Mutations in a minibinder against a SelT/SelW/SelH family protein

The target is a SelT/SelW/SelH family protein from Bacteria candidate phyla.

Target sequence: MPKPTITIEYCDECMYLKPALEAAQKILESYADRVEAVMLKPGHDGVFRVTADKTVIIEMGDEGLPSADRVAHAVSEFLAREKSL

Starting binder sequence: MKRIFTFAQDKNGRAYLLRETEAKPKDVTDVLVEYLREITRKPVVVAGALVVEDAEYGEIELLIVLNIYKNGNAFLLGEKPAIKKYREIMKAVQ

This is the structural model for those sequences.
Amino acid sequence: MPKPTITIEYCDECMYLKPALEAAQKILESYADRVEAVMLKPGHDGVFRVTADKTVIIEMGDEGLPSADRVAHAVSEFLAREKSL
Amino acid sequence: MKRIFTFAQDKNGRAYLLRETEAKPKDVTDVLVEYLREITRKPVVVAGALVVEDAEYGEIELLIVLNIYKNGNAFLLGEKPAIKKYREIMKAVQ
Repeated sequence: MPKPTITIEYCDECMYLKPALEAAQKILESYADRVEAVMLKPGHDGVFRVTADKTVIIEMGDEGLPSADRVAHAVSEFLAREKSL
Repeated sequence: MKRIFTFAQDKNGRAYLLRETEAKPKDVTDVLVEYLREITRKPVVVAGALVVEDAEYGEIELLIVLNIYKNGNAFLLGEKPAIKKYREIMKAVQ
């Protein structure tokens, strides 16, 4: 059962590196033993997208950037769903 | 007193330690972000920041370490590998 890699793609020119780092740190604080890695991927055009392997689990919408707590919660939901399958 | 430090390592193993003092910043992440934006002109493969109690090696309160690839992607190290990498870099600097 391979652990997922979490990727946070963030718009670098939008200055989204800080929220991406905060989210990545929160994921590792909470789920280090259940994820393979957290990768930060610079992107463009306002992107802030979190994927677990190939599945988008949360991304920026009309409400703005998701908080680190909300991102970590989305990771926990993904991990719980994988167990049930 | 809490202090924030940044550090980096290049592809040739050369270590760089920067010292920055900040009273009560919540924000080692801000310091690291500023440093990462500055080093885009340098080919570093590790970058990190830490908060310590006391002026020296005190107790590490927070440590962030990134392995950086040439395509710009970075992997955040978990706590044990981050501490190991930090200690390796500090040996090369001191």

Nothing here is measured; every structure and outcome is a computed prediction.

1. The first candidate changes L to H at binder position 62, which is predicted to destabilize the complex relative to the starting design, the incumbent. L62, on the binder's fourth strand, only grazes target Q25, and the variant cannot be placed reliably on the target. Polar histidine may suit this strand less well than leucine.

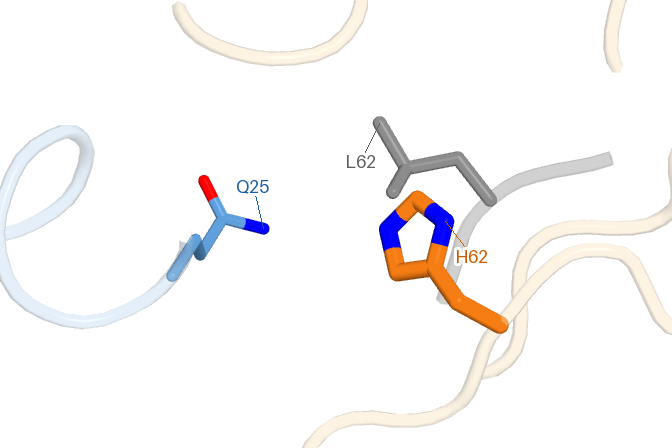
L to H at position 62, with the old side chain in gray, the new one in orange and target Q25 in blue. The close-ups each come from a single predicted structure, whose polar contacts are dashed; the text counts only contacts that most of the models share.

2. When L to V at position 36 is introduced, predicted binding weakens. L36 lies on the binder's first helix, just within reach of target L17. The variant's contacts are uncertain, but valine is shorter and less favorable in a helix, and either property could matter.

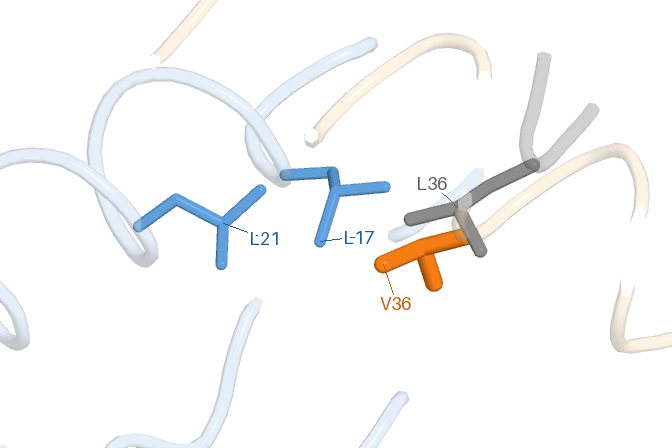
L to V at position 36, with target L17 and L21.

3. The candidate with G to E at position 72 is predicted to perform worse than the incumbent. G72, on the binder's fifth strand, brushes target L40 and P42. No dependable binding geometry emerges for glutamate, whose bulk and charge may fit poorly beside these nonpolar residues.

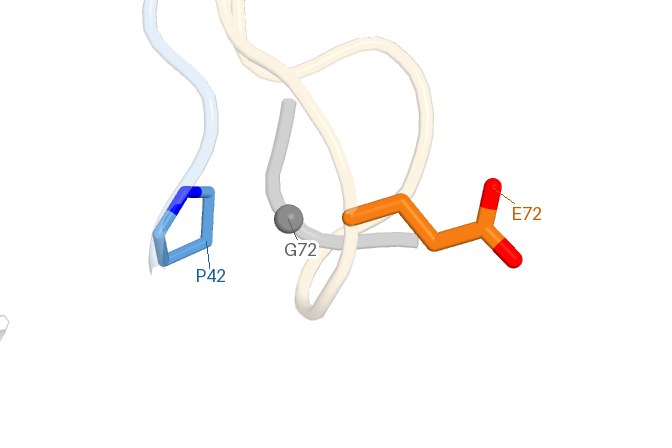
G to E at position 72, with target P42.

4. Predicted affinity after V to L at position 33 stands far below that of the incumbent. From the binder's first helix, V33 rests against target L17 and K18. Leucine is also hydrophobic, yet the model finds no settled complex, which suggests that the space is too tight for a longer side chain.

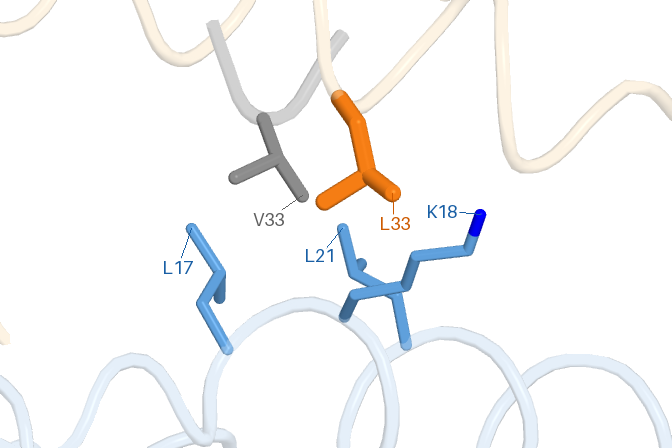
V to L at position 33, with target L17, K18 and L21.

5. With F to Y at position 75 in place, modelled binding is weaker than for the incumbent. F75, on the binder's fifth strand, lies against target A37 and M39. Tyrosine's placement is unresolved, but its added hydroxyl may be unwelcome on this nonpolar patch.

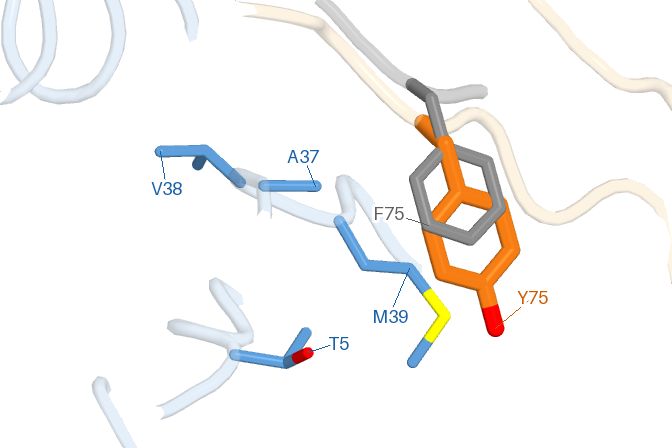
F to Y at position 75, with target T5, A37, V38 and M39.

6. Changing G to W at position 72 is predicted to destabilize the complex greatly. Glycine makes light contact with target L40 and P42, whereas the tryptophan variant has no reliable fit. Since a neutral ring fares poorly as well as glutamate, crowding is a likelier common cause than charge.

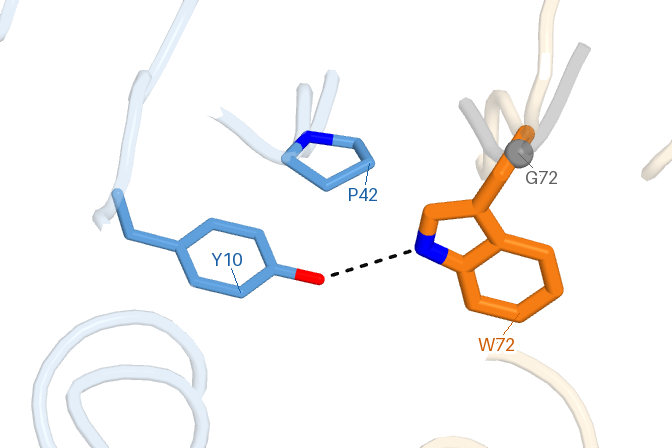
G to W at position 72, with target Y10 and P42.

7. When D to E at position 27 is introduced, computed binding is weakened. D27, in the binder's first helix, has no lasting contact with the target, and the variant's orientation is uncertain. The mutation keeps the charge and adds only a methylene group; the contacts do not explain the loss.

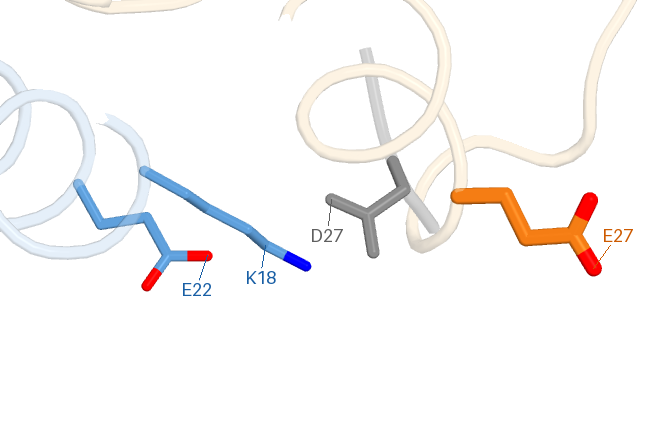
D to E at position 27, overlaid on the incumbent's pose, with target K18 and E22.

8. Against the target, the candidate with G to L at position 72 is predicted to perform far worse than the incumbent. Leucine matches the nonpolar character of glycine's neighbors, target L40 and P42, but yields no well-defined complex. Taken together, the mutations here suggest a need for glycine's small size or backbone freedom.

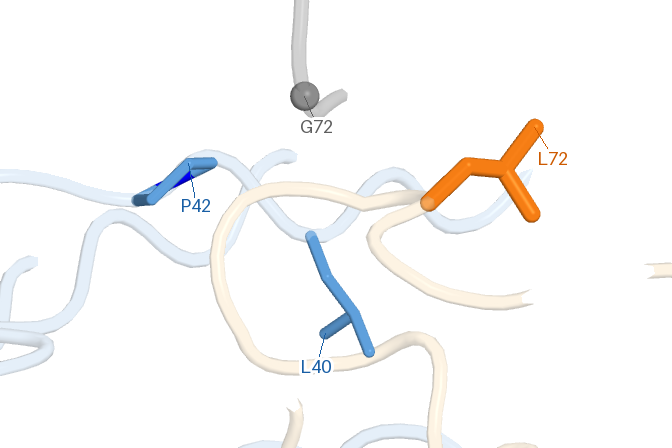
G to L at position 72, overlaid on the incumbent's pose, with target L40 and P42.

9. Expected affinity after R to K at position 37 falls below that of the incumbent. R37 extends from the binder's first helix to lie against target M15, while lysine's contacts cannot be assigned. Both are positively charged, so arginine's reach or its flat guanidinium group may be what counts.

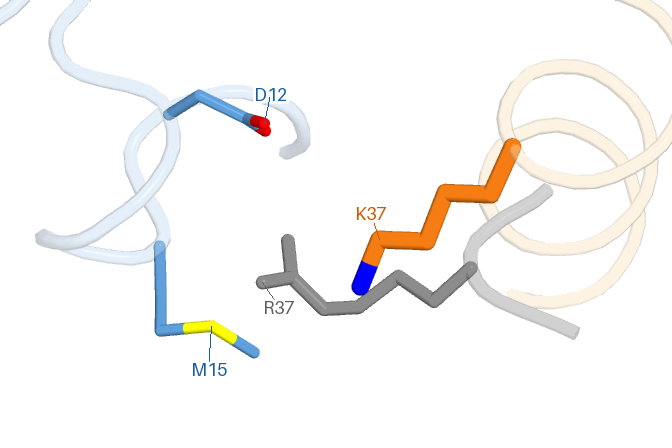
R to K at position 37, with target D12 and M15.

10. With L to Y at position 66 in place, predicted binding is weaker than for the incumbent. L66, on the binder's fourth strand, makes a hydrophobic contact with target L21. The variant does not dock convincingly, perhaps because a rigid ring with a polar tip fits badly where two leucines meet.

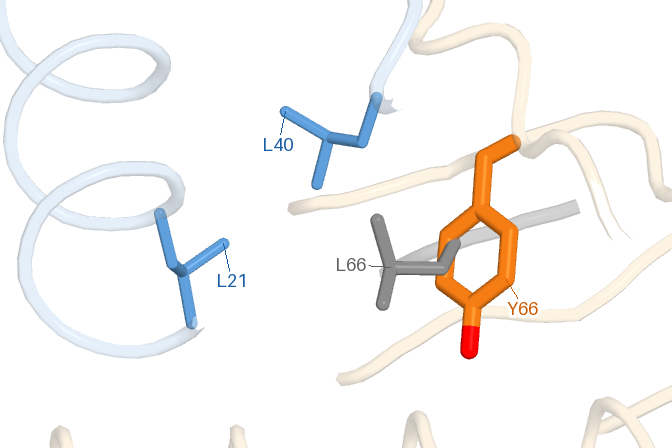
L to Y at position 66, with target L21 and L40.

11. Mutating D to F at position 30 greatly destabilizes the modelled complex. D30, on the binder's first helix, sits against target K18 and forms a salt bridge with it. The variant's arrangement is uncertain, but phenylalanine cannot supply that charge pairing, a plausible reason for the loss.

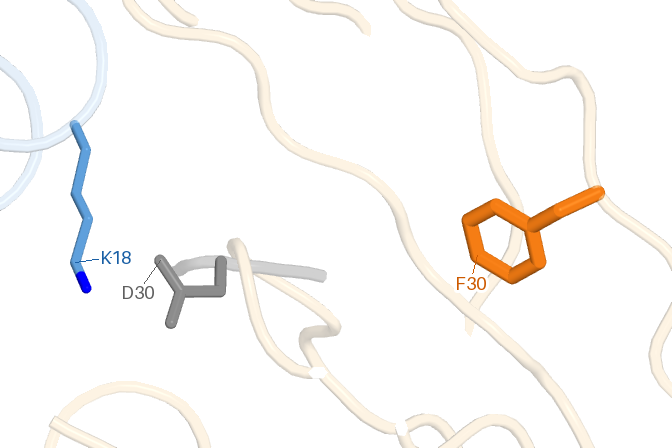
D to F at position 30, overlaid on the incumbent's pose, with target K18.

12. When G to I at position 78 is introduced, predicted binding is much weakened, and the starting design remains the incumbent. G78 occupies a binder loop that skims target L28. The variant has no trustworthy placement; isoleucine's branched side chain may crowd the site or distort the loop.

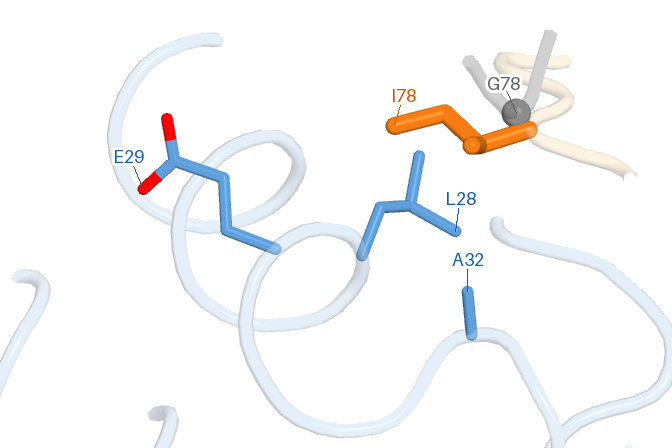
G to I at position 78, with target L28, E29 and A32.

13. The candidate with G to P at position 78 is predicted to perform far better than the incumbent and replaces it. Proline, like glycine, only grazes target L28, so the contacts do not explain the gain. Its ring restricts the backbone and may hold the loop in a useful shape that neither glycine nor isoleucine favors.

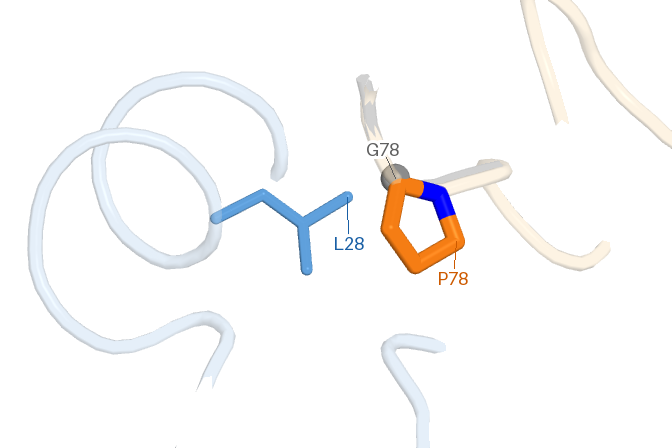
G to P at position 78, with target L28.

14. Predicted affinity after F to I at position 75 stands above that of the incumbent, and the mutation is carried forward with P78. Phenylalanine contacts target A37 and M39, whereas isoleucine keeps only M39. Given the tyrosine result, a compact hydrophobic residue that favors strands seems to suit this site better than an aromatic one.

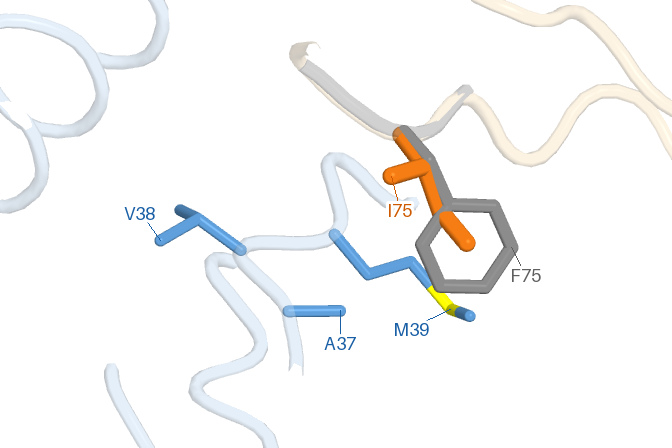
F to I at position 75, with target A37, V38 and M39.

15. With L to P at position 76 in place, modelled binding is far weaker than for the incumbent, so leucine stays. L76, on the binder's fifth strand, nestles against target A24, Q25 and L28 and makes a backbone hydrogen bond with target V38. Proline contacts target L28 and L40 but loses that bond, and the hydrogen bond from binder T29 to target Q25 also disappears. Lacking an amide hydrogen, proline probably disrupts the pairing of binder and target strands.

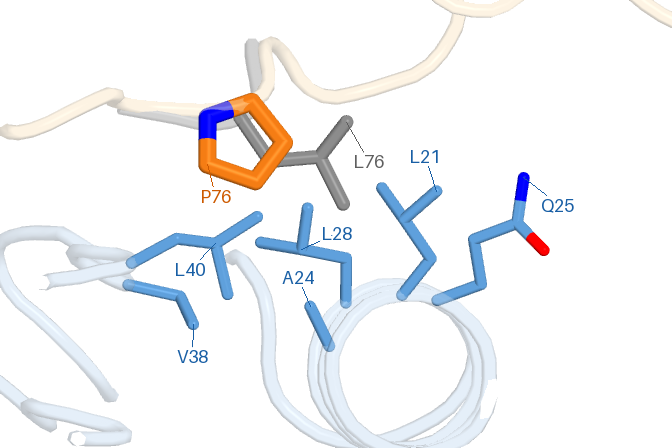
L to P at position 76, with target L21, A24, Q25, L28, V38 and L40.

16. Changing Y to T at position 57 is predicted to stabilize the complex greatly, and this candidate becomes the incumbent. Neither residue makes consistent contact with the target from this loop, but contacts shift elsewhere. Binder L36 now meets target L21, binder R37 meets target L17, and binder R41 forms a salt bridge with target D12. Binder T29 loses its contact with target L21 and its hydrogen bond to target Q25, while binder D30 loses its packing against target K18. The effect appears indirect, perhaps a reseating of the first helix.

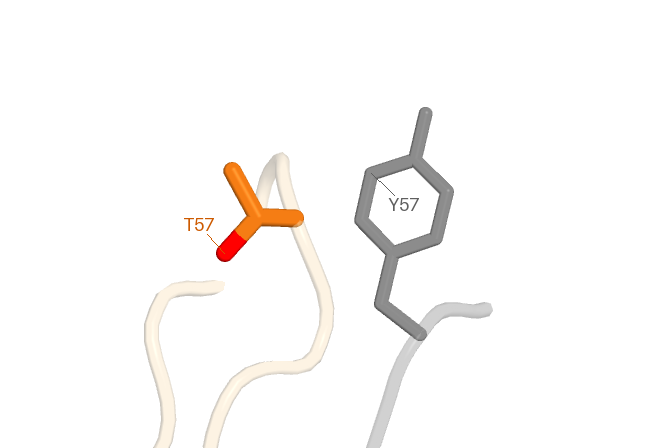
Y to T at position 57, with the old binder overlaid on the new pose and no target residue near enough to draw.

17. When V to G at position 44 is introduced, predicted binding is essentially unchanged, and the incumbent keeps valine. This loop position has no persistent target contact with either residue. Binder L32 gains a contact with target L21 while binder I64 loses its contact with target Q25, changes that may offset each other.

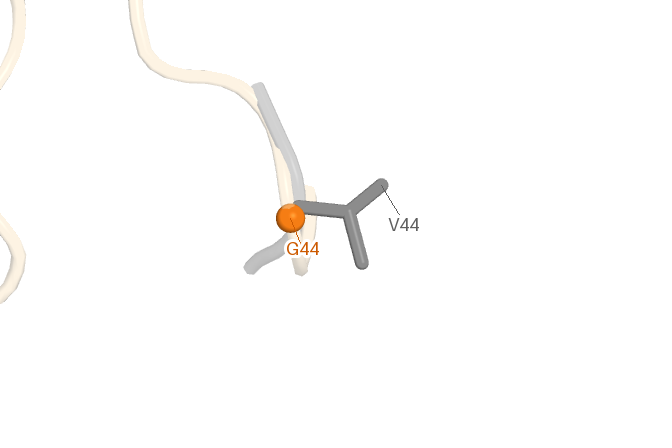
V to G at position 44, with no target residue near enough to draw.

The best design overall is candidate 16, which combines Y to T at position 57, F to I at position 75 and G to P at position 78. It is predicted to bind far better than the start, and its interface is modelled with confidence.

Final binder sequence: MKRIFTFAQDKNGRAYLLRETEAKPKDVTDVLVEYLREITRKPVVVAGALVVEDAETGEIELLIVLNIYKNGNAILLPEKPAIKKYREIMKAVQ

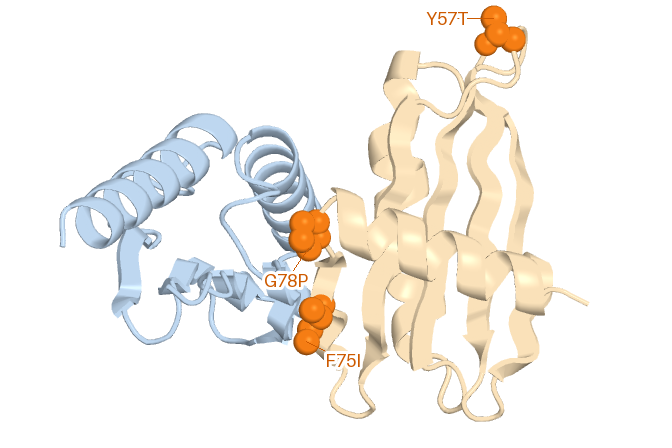
The final complex, with the target in pale blue, the binder in pale orange and side chains that differ from the start as orange spheres.

The predictions favor a binder that pairs a strand with this target and lays a helix alongside. On the strand, binder A74 and L76 make backbone hydrogen bonds with target L40 and V38, respectively, and the leucine side chain covers target L28 and L40. Binder N73 lies against target M39 and K41, while position 75 does best with compact, nonpolar isoleucine against M39. Nearby, binder I64 meets target Q25. In the loops, the models favor threonine at 57, away from the target, and proline at 78, which in the final complex rests against target L28, A32, E36 and A37.

On the helix, the predictions favor hydrophobic V33 and L36 against the target patch formed by L17, K18 and L21. Complementary charges flank them: acidic binder D30 pairs with target K18, and binder R37 and R41 pair with target D12. The models disfavor replacing glycine at 72, putting proline at 76 or isoleucine at 78, introducing histidine at 62 or tyrosine at 66 or 75, and trading the acid at 30 for an aromatic ring. Even the conservative mutations tried at 27, 33, 36 and 37 weaken predicted binding, so side-chain shape appears to matter along with chemical class.